Designing an antibody Fv against a halobacterial output domain

The starting design is an antibody Fv whose loops sit against a helix and the neighbouring loops of its target, a halobacterial output domain-containing protein from Halobacteria (the sequence may be one domain of it). All structures here are computed rather than measured, so read every effect on binding as a prediction.

Target sequence: MNAPAPTRTHDPISVRVVTAVAEAAGTDPIDLEPPLYHSVDPEALDRLLCTGLDGQIRFEYRGYTVTVQGDGTVSVDGVTDTDSQ

Starting design: VH: QVQLVQSGAEVKKPGASVKVSCRASGYTYTFIRYSWVRQAPGQGLEWMGWIMLNSSYKDYSQKLQGRVTMTTDTSTNTVYMELRTLQSDDTAVYYCARDGILFVIPPPNEPMNVWGQGTTVTVSS VL: DVVMTQSPLSLPVTLGQPASISCRSSQSWLYSDSNNRLNWFQQGPGQSPRRLIYKVSNLESGVPDRFSGSGSGTDFTLKISRVEAEDVGVYYCMQNFGSQGTFGGGTKVEIK

Backbone model:
Amino acid sequence: MNAPAPTRTHDPISVRVVTAVAEAAGTDPIDLEPPLYHSVDPEALDRLLCTGLDGQIRFEYRGYTVTVQGDGTVSVDGVTDTDSQ
Amino acid sequence: QVQLVQSGAEVKKPGASVKVSCRASGYTYTFIRYSWVRQAPGQGLEWMGWIMLNSSYKDYSQKLQGRVTMTTDTSTNTVYMELRTLQSDDTAVYYCARDGILFVIPPPNEPMNVWGQGTTVTVSS
Amino acid sequence: DVVMTQSPLSLPVTLGQPASISCRSSQSWLYSDSNNRLNWFQQGPGQSPRRLIYKVSNLESGVPDRFSGSGSGTDFTLKISRVEAEDVGVYYCMQNFGSQGTFGGGTKVEIK
């Protein structure tokens, strides 16, 4: 049995970014090209939020503007992955 | 070469549960998506669901929703599929398969899609 | 719900001759590149399945180039240019898009 729509706050930021961009683009996350590392190092992104970020990180990925807040909020072109639920 | 090794065959009675394991041996990646697919005797392939290793992302076929649970053990790179309330028509070979890998394109001589050997589950009264 | 319909269900072939398998989706996917999610699988007798083709026309590593895939919209085709003995088995199309996967019913290829 699947739980109600799973919370994404505990998943690595890199996975949430790719999933959100894939949803916006209408494609499978495992097929999303170019790979995220062409725009940002996925491991570095995940590590920054483990150490606390005062402010935000903003970058372009596959034509979308991605913003990651210090509290872990991810948005794609201004739409947060939690708000899109 | 990557291999997906599944747990051994199971014989169950109606109403019981079964939990099948699938472990990647050899080289592994962090964010691997696995699917579970079953095949009843003499029948075609039936998709059961998928799960992404090291994340909460997963989904189940609507037919099996409520009876199936997929989990992972990140320390052993193992995925599990548990099917509850077994009936005779759940008799099948259960396969795990690697669908793809997030962020990574495998080397040119390595297939992206890899299947386990299958686990036969027989449900009989 | 999406239904994937394959034809023919049984395909007896002569060695060295071409073979063609059709797959039709009951729905066209509306995403910008949704038609490129169509996969083809092969299952030899007593064996696990393996993917031959992904994203309509891309061969998986190690698959011979006598296999090819094509199609768009709702209609897709797998072709074998010259059938060999090891090509015997059941072939499945499958869409894996969004959160739900669906296999076609299968096409059994056998040597006549």
């Amino acid at each position: 049995m699947n739980a109600p729509a799973p919370t994404r706050t505990h998943d690595p930021i890199s996975v949430r970014v790719v999933t959100a961009v894939a949803e916006a683009a209408g494609t499978d996350p495992i097929d999303l090209e170019p790979p995220l590392y062409h725009s940002v190092d996925p491991e570095a992104l995940d590590r920054l939020l483990c150490t606390g970020l005062d402010g935000q990180i903003r970058f372009e990925y596959r034509g979308y503007t991605v913003t990651v807040q210090g509290d872990g909020t991810v948005s794609v072109d201004g739409v947060t992955d939690t708000d899109s639920q | 070469q990557v291999q997906l090794v599944q747990s051994g065959a199971e014989v169950k009675k109606p109403g019981a549960s079964v939990k099948v394991s699938c472990r990647a041996s050899g080289y592994t990646y962090t964010f691997i998506r696995y699917s579970w697919v079953r095949q009843a005797p003499g029948q075609g392939l039936e998709w059961m669901g998928w799960i992404m290793l090291n994340s909460s992302y997963k989904d189940y076929s609507q037919k099996l929703q409520g009876r199936v649970t997929m989990t992972t053990d990140t320390s052993t790179n193992t995925v599990y599929m548990e099917l509850r309330t077994l009936q005779s028509d759940d008799t099948a070979v259960y396969y795990c398969a690697r669908d793809g890998i997030l962020f990574v394109i495998p080397p040119p001589n390595e297939p992206m899609n890899v299947w386990g050997q299958g686990t036969t589950v027989t449900v009989s009264s | 719900d999406v239904v994937m319909t394959q034809s023919p269900l049984s395909l007896p072939v002569t060695l060295g001759q071409p073979a063609s398998i059709s797959c039709r989706s009951s729905q066209s996917w509306l995403y910008s590149d949704s038609n490129n999610r169509l996969n083809w699988f092969q299952q030899g007798p007593g064996q696990s399945p393996r993917r031959l083709i992904y994203k309509v026309s891309n061969l998986e590593s190690g698959v011979p180039d006598r296999f090819s895939g094509s199609g768009s919209g709702t209609d897709f085709t797998l072709k074998i240019s010259r059938v060999e003995a090891e090509d015997v088995g059941v072939y499945y199309c499958m869409q894996n898009f969004g959160s739900q996967g669906t296999f076609g019913g299968g096409t059994k290829v056998e040597i006549k």

Binder residues are marked HC (heavy chain) or LC (light chain), and unmarked residues belong to the target. Numbering is sequential along each chain and follows no antibody scheme.

HC Phe31, HC Leu102 and HC Phe103 gather around Val15 on the target helix, while HC Ser56 hydrogen-bonds to Asp11. In the loop after that helix, Asp28 forms a salt bridge with HC Arg33, Gly26 meets LC Tyr31, and Thr27 hydrogen-bonds to LC Arg37. Each variant is built on, and compared with, the best design so far, called the baseline.

1. Is the HC N54G+L102W variant predicted to hold the target as well as the starting design? No, far less well. HC Asn54 only grazes Pro12, whereas HC Leu102 lies against a nonpolar patch of Val15, Val18, Pro29 and Ile30. The variant cannot be placed reliably on the target. Tryptophan may be too bulky, or glycine may loosen its loop, but their effects cannot be separated. Both mutations are dropped.

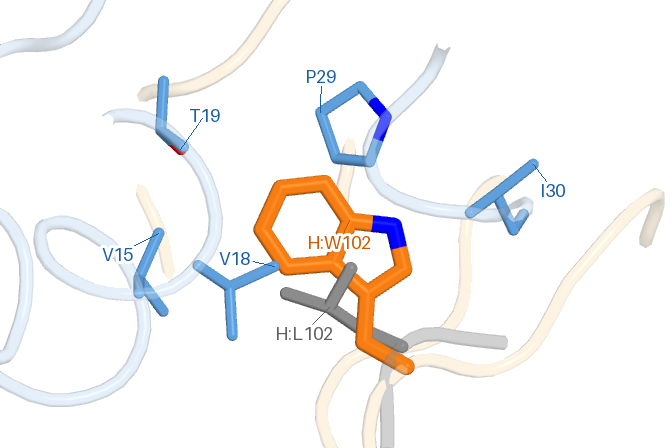
HC L102W beside Val15, Val18, Pro29 and Ile30, with the old side chain gray, the new one orange and target residues blue. Throughout, dashed lines are the polar contacts of just the one model drawn; the text counts only contacts that most of the models share.

2. Compare HC L102F with the baseline: which is expected to bind more tightly? The baseline, which stays. Phenylalanine preserves the nonpolar character that suits Val15 and Ile30, yet the model finds no dependable binding arrangement, leaving no new contacts to explain the loss.

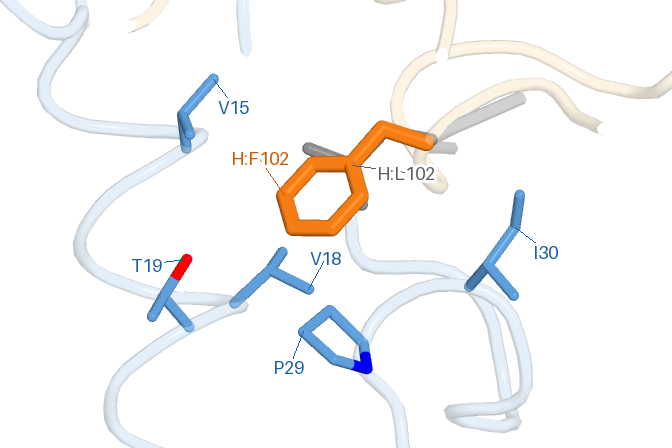
HC L102F near Val15, Val18, Pro29 and Ile30.

3. Does HC S56Y+Y57T+V104I push the predicted affinity up or down? Up. HC Val104 has no lasting contact, but HC Ile104 reaches Ser14, Val15 and Pro42 and pairs its backbone with that of Tyr37. HC Tyr56 retains a backbone hydrogen bond to Asp11 and leans on His10, while HC Thr57 gives up tyrosine's broad contact and merely brushes Asp11. Isoleucine's added nonpolar surface plausibly helps, though no mutation is isolated. All three enter the baseline.

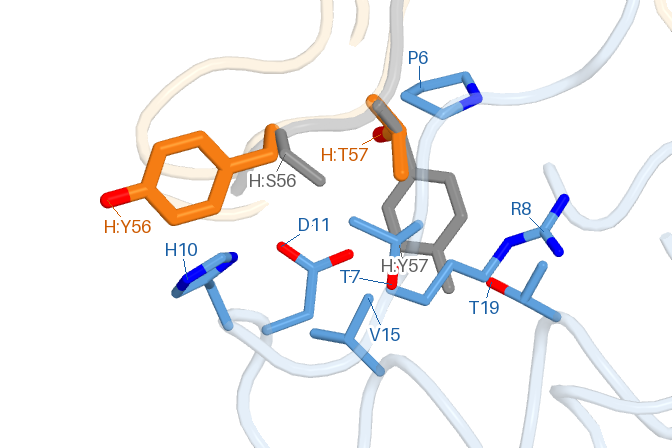
HC S56Y+Y57T near Arg8, His10, Asp11, Val15 and Thr19.

4. Is it true that HC Y56Q+I104M leaves modelled binding unaffected? No, it drops sharply. The baseline uses these positions to meet His10, Asp11, the helix and Tyr37, but the variant's placement is too uncertain to assign contacts. Replacing a ring and a branched side chain with flexible ones may weaken the fit at either site. Neither mutation is kept.

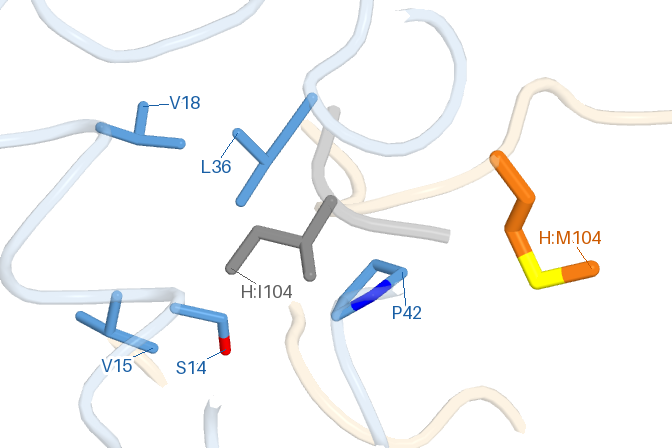
HC I104M near Ser14, Val15, Leu36 and Pro42, with the variant laid onto the earlier pose.

5. Is the HC F103M version a better predicted binder than the baseline? Yes, and it takes over. In the baseline, HC Phe103 now lies along Asp31, Glu33 and Pro35, with a backbone hydrogen bond to Leu36. Methionine keeps that bond and trades Glu33 for nonpolar Leu32. HC Ile104 also gains a backbone bond to Leu36, although LC Lys55 loses its bond to Asp31. A pliable side chain may follow this target loop better than a rigid ring.

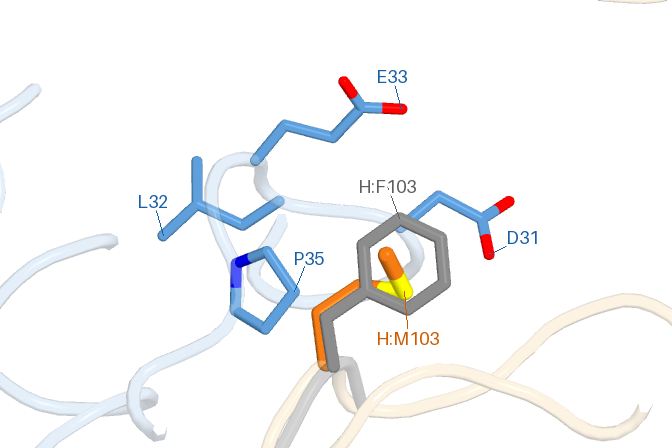
HC F103M beside Asp31, Leu32, Glu33 and Pro35.

6. Does HC Y29R+T57L + LC S32L still hold on as well in the model? No, less well, so it is set aside. HC Arg29 gains a salt bridge to Glu43, but HC Leu57 cannot make the hydrogen bond that threonine now offers Asp11. LC Leu32 likewise replaces serine's bond to the Ala25 backbone with simple packing, and HC Ser55 loses its bond to Asp11. These polar losses may outweigh the gains.

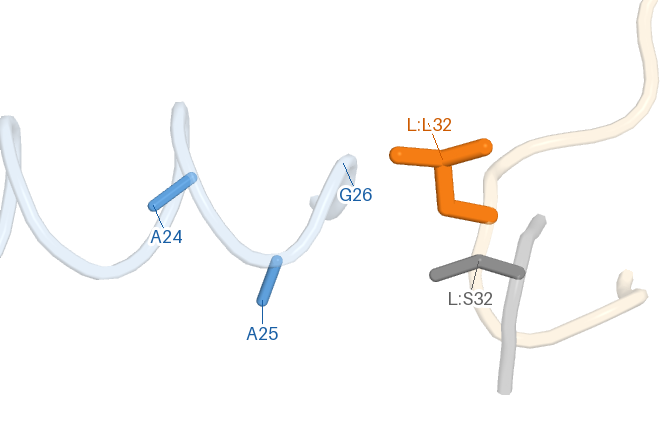
LC S32L beside Ala24, Ala25 and Gly26.

7. Which is predicted to bind more tightly, HC S55V + LC Y31R+D33T or the baseline? The variant, which becomes the baseline. HC Val55 exchanges a hydrogen bond to Asp11 for nonpolar contact with Val15. LC Arg31 meets Glu23, Ala24 and Val79, where tyrosine lies along Gly26 to Asp28, and LC Thr33 gives up a salt bridge to Arg62. The binder also shifts, and LC Asn36 pairs its backbone with that of Gly26. The gain may come from this new seating as a whole.

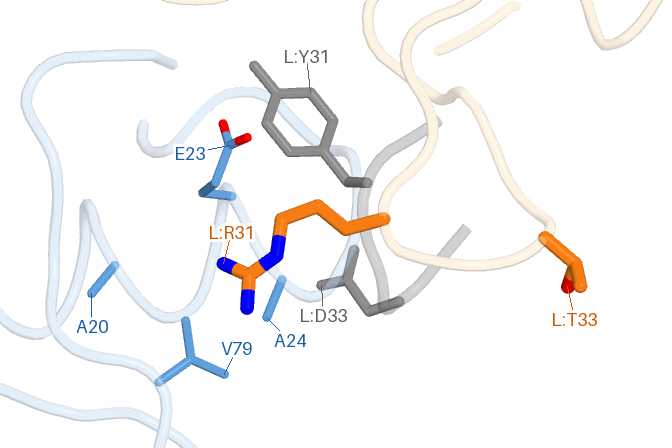
LC Y31R+D33T near Glu23, Ala24 and Val79, with the old binder laid onto the new pose.

8. Would you expect HC G100K to move the computed affinity up or down? Down, by a large margin. HC Gly100 only skims Ile30, and with lysine there no trustworthy complex emerges. Glycine's small size or backbone freedom may be needed to shape this loop, so it can matter despite making little contact. Glycine stays.

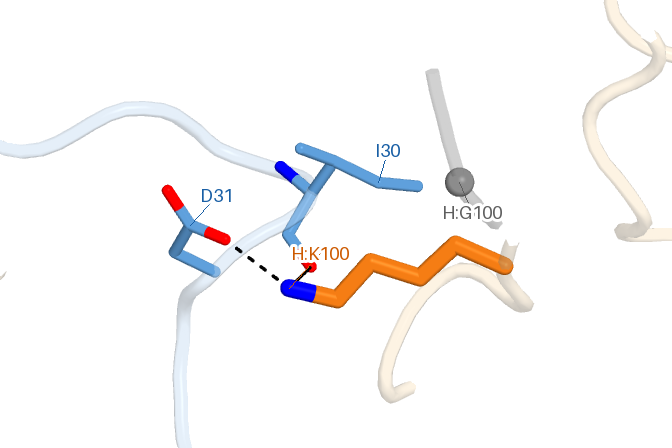
HC G100K beside Ile30 and Asp31.

9. Is predicted binding unaffected by HC T30V+R33P+L102I? No, it falls steeply. HC Thr30 has no persistent contact, but HC Arg33 pairs with Asp28 and rests on Ile30, and HC Leu102 touches Val15 and Pro29. The variant has no reliable placement. Proline removes the positive charge and constrains the backbone, making it a reasonable suspect, though the other mutations may contribute. The baseline stands.

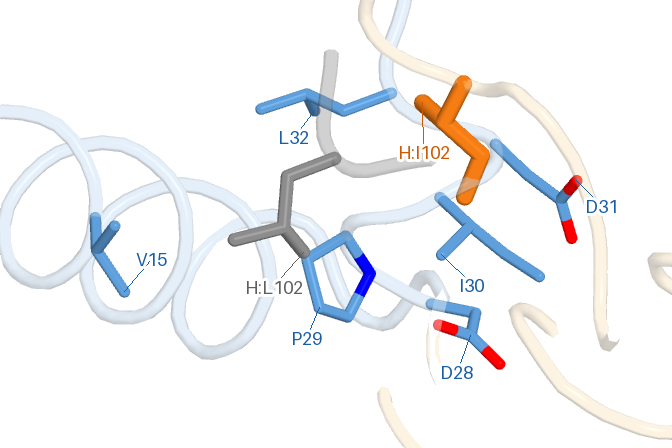
HC L102I near Val15, Pro29 and Ile30, with the variant laid onto the earlier pose.

10. Does HC I104M alone make a better binder in the model? No, a poorer one. HC Ile104 nestles among Ser14, Val15, Val18 and Pro42, with backbone bonds to Leu36 and Tyr37. Methionine holds none of these steadily, and neighbouring HC Met103 loses its grip on Pro29 to Asp31. A compact, branched side chain seems to anchor this stretch better, and isoleucine is retained.

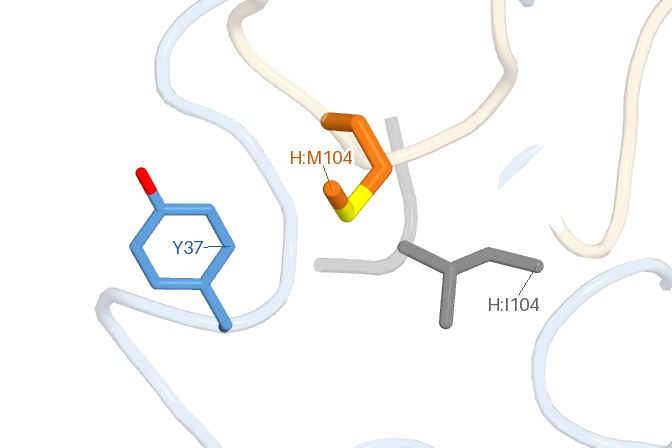
HC I104M near Tyr37, with the old binder laid onto the new pose.

11. Is HC L102F+P106K expected to hold the target as well as before? Yes, and even better, so both mutations carry forward. HC Phe102 keeps leucine's contacts with Val15 and Pro29 and adds Ile30. HC Lys106 stays against Tyr37 but loses proline's contact with Pro35. Since HC L102F alone fares worse in variant 2, the ring's value probably depends on context, supplied by either the intervening mutations or HC P106K.

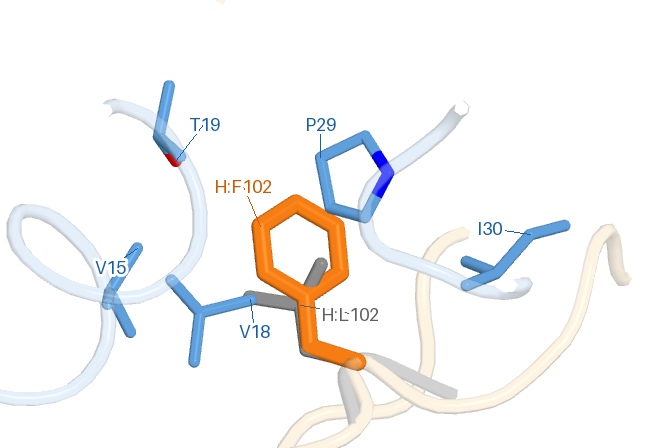
HC L102F among Val15, Val18, Thr19, Pro29 and Ile30.

12. Compare HC R33E+F102Y + LC K55F with the baseline: which has the tighter predicted binding? The baseline, by far, and it stays. Glutamate puts a negative charge where HC Arg33 pairs with Asp28, tyrosine brings a hydroxyl to the nonpolar patch, and LC Phe55 removes a positive charge beside Asp31. Any of these could hurt, and the variant's position is too uncertain to say which does.

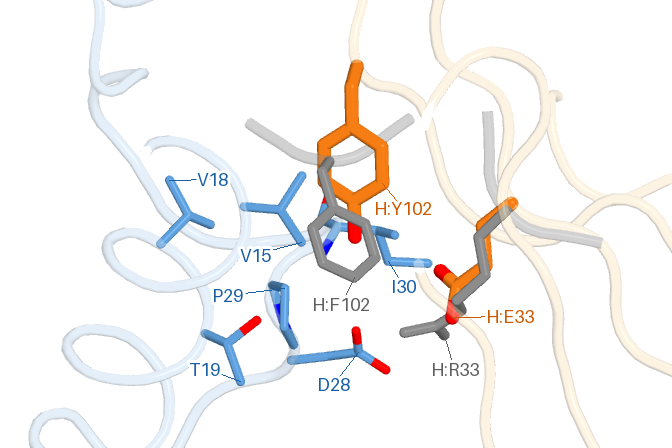
HC R33E+F102Y near Val15, Asp28, Pro29 and Ile30, with the variant laid onto the earlier pose.

13. Does HC T57S + LC K55Q+G98R raise or lower the modelled affinity? Neither, it seems. HC Ser57 preserves the hydrogen bond to Asp11, suggesting that a small hydroxyl side chain suffices. LC Gln55 remains against Asp31 and adds a bond to Thr27, while LC Arg98 reaches Gln85 where glycine only grazes Glu23. Lost light-chain packing on Glu23 and Ala25 may offset these gains. The baseline is unchanged.

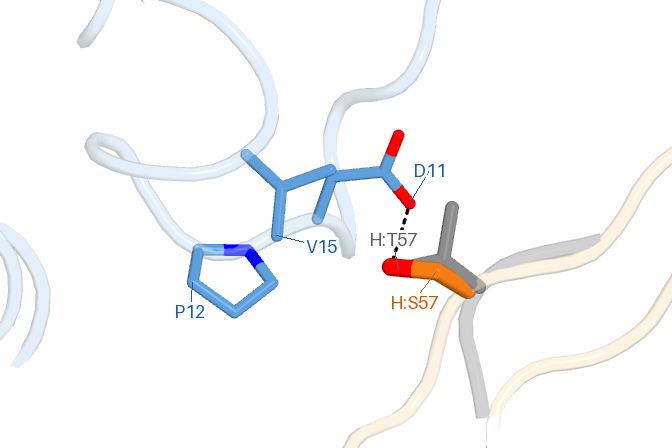
HC T57S beside Asp11, Pro12 and Val15.

14. Is it true that HC R33S + LC R37L makes no difference to predicted binding? No, binding is predicted to drop greatly. HC Ser33 loses both the Asp28 salt bridge and the Ile30 contact. LC Arg37 pairs with Glu23 and bonds to the Thr27 backbone, whereas leucine scarcely reaches Asp28, and the binder shifts. Charge pairing with this acidic surface appears important, although neither arginine is tested alone. Both arginines stay.

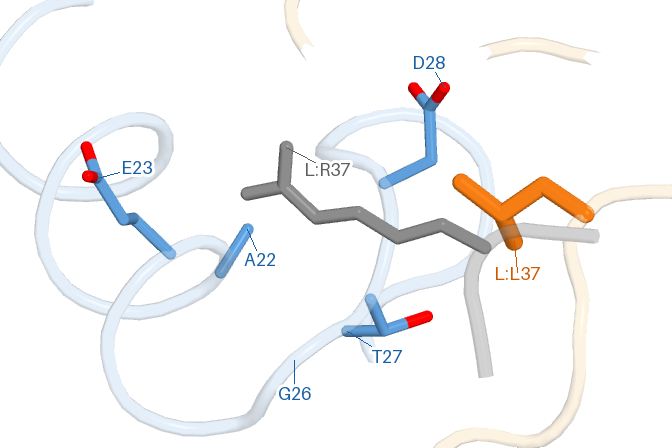
LC R37L near Glu23, Gly26, Thr27 and Asp28.

15. Is HC D99S+I104V + LC N35S a better predicted binder than the baseline? No, it is poorer and is discarded. HC Val104 keeps most of isoleucine's contacts but misses Val15. HC Ser99 brushes Ile30 just as aspartate does, and LC Ser35 loses a faint contact with Gly26. Nearby, LC Ser32 and LC Ser34 let go of Ala25. Either the shorter valine or a loosened light-chain loop could explain the decline.

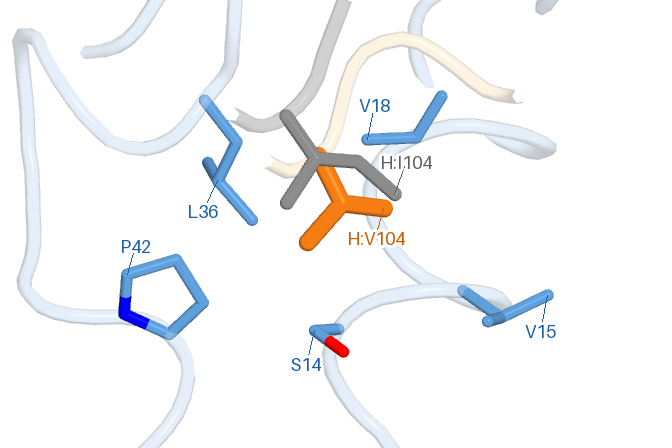
HC I104V among Ser14, Val15, Val18, Leu36 and Pro42.

16. Does HC K106M + LC R31T hold the target as well in the model? No, less well, and neither mutation is adopted. HC Met106 rests on Tyr37 as lysine does, but LC Thr31 loses arginine's contacts with Glu23 and Val79. Threonine's shorter reach is a plausible cause, though each mutation also removes a positive charge from a binder facing an acidic target.

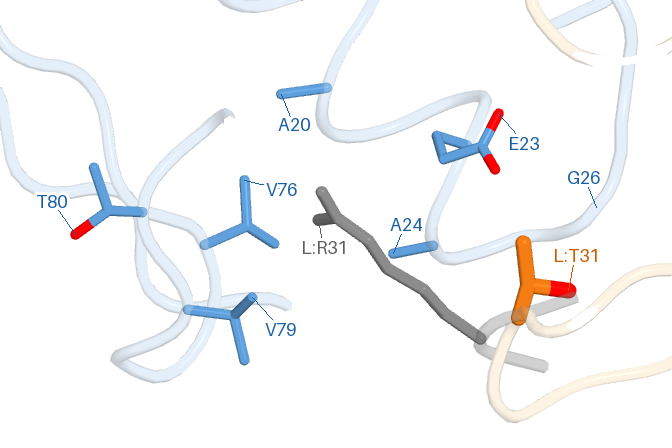
LC R31T near Glu23, Ala24, Gly26 and Val79.

The best design overall is variant 11, which has a confidently modelled interface and is predicted to bind far better than the start. It carries HC S55V+S56Y+Y57T+L102F+F103M+V104I+P106K and LC Y31R+D33T.

Final design: VH: QVQLVQSGAEVKKPGASVKVSCRASGYTYTFIRYSWVRQAPGQGLEWMGWIMLNVYTKDYSQKLQGRVTMTTDTSTNTVYMELRTLQSDDTAVYYCARDGIFMIIKPPNEPMNVWGQGTTVTVSS VL: DVVMTQSPLSLPVTLGQPASISCRSSQSWLRSTSNNRLNWFQQGPGQSPRRLIYKVSNLESGVPDRFSGSGSGTDFTLKISRVEAEDVGVYYCMQNFGSQGTFGGGTKVEIK

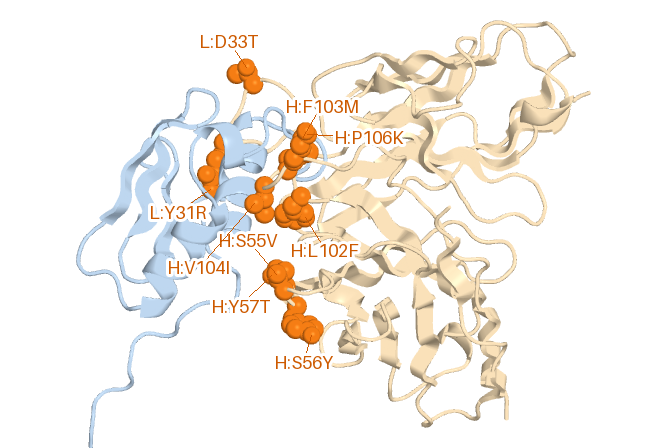
The whole final complex, with the target pale blue, the binder pale orange and side chains that differ from the start as orange spheres.

Against this target, the predictions favor a nonpolar core in the third heavy-chain binding loop. HC Phe102 covers Val15, Pro29 and Ile30, although it succeeds only alongside other mutations. Flexible HC Met103 follows the loop around Leu32 and Pro35, and branched HC Ile104 fits between the Val15 helix and Pro42. Backbone hydrogen bonds to Pro29, Leu36 and Tyr37 secure this stretch.

Around that core, the predictions favor long, positive side chains facing the target's acids: HC Arg33 at Asp28, and LC Arg37 and LC Arg31 at Glu23. They also favor a small hydroxyl side chain at HC position 57 for Asp11, and light-chain hydrogen bonds to the backbone from Ala25 to Thr27.

The clearest things to avoid are lysine in place of HC Gly100 and methionine in place of HC Ile104, each of which lowers predicted binding on its own. Combined mutations argue, less directly, against removing those arginines, shortening HC Ile104, or putting tryptophan, tyrosine or isoleucine at HC position 102.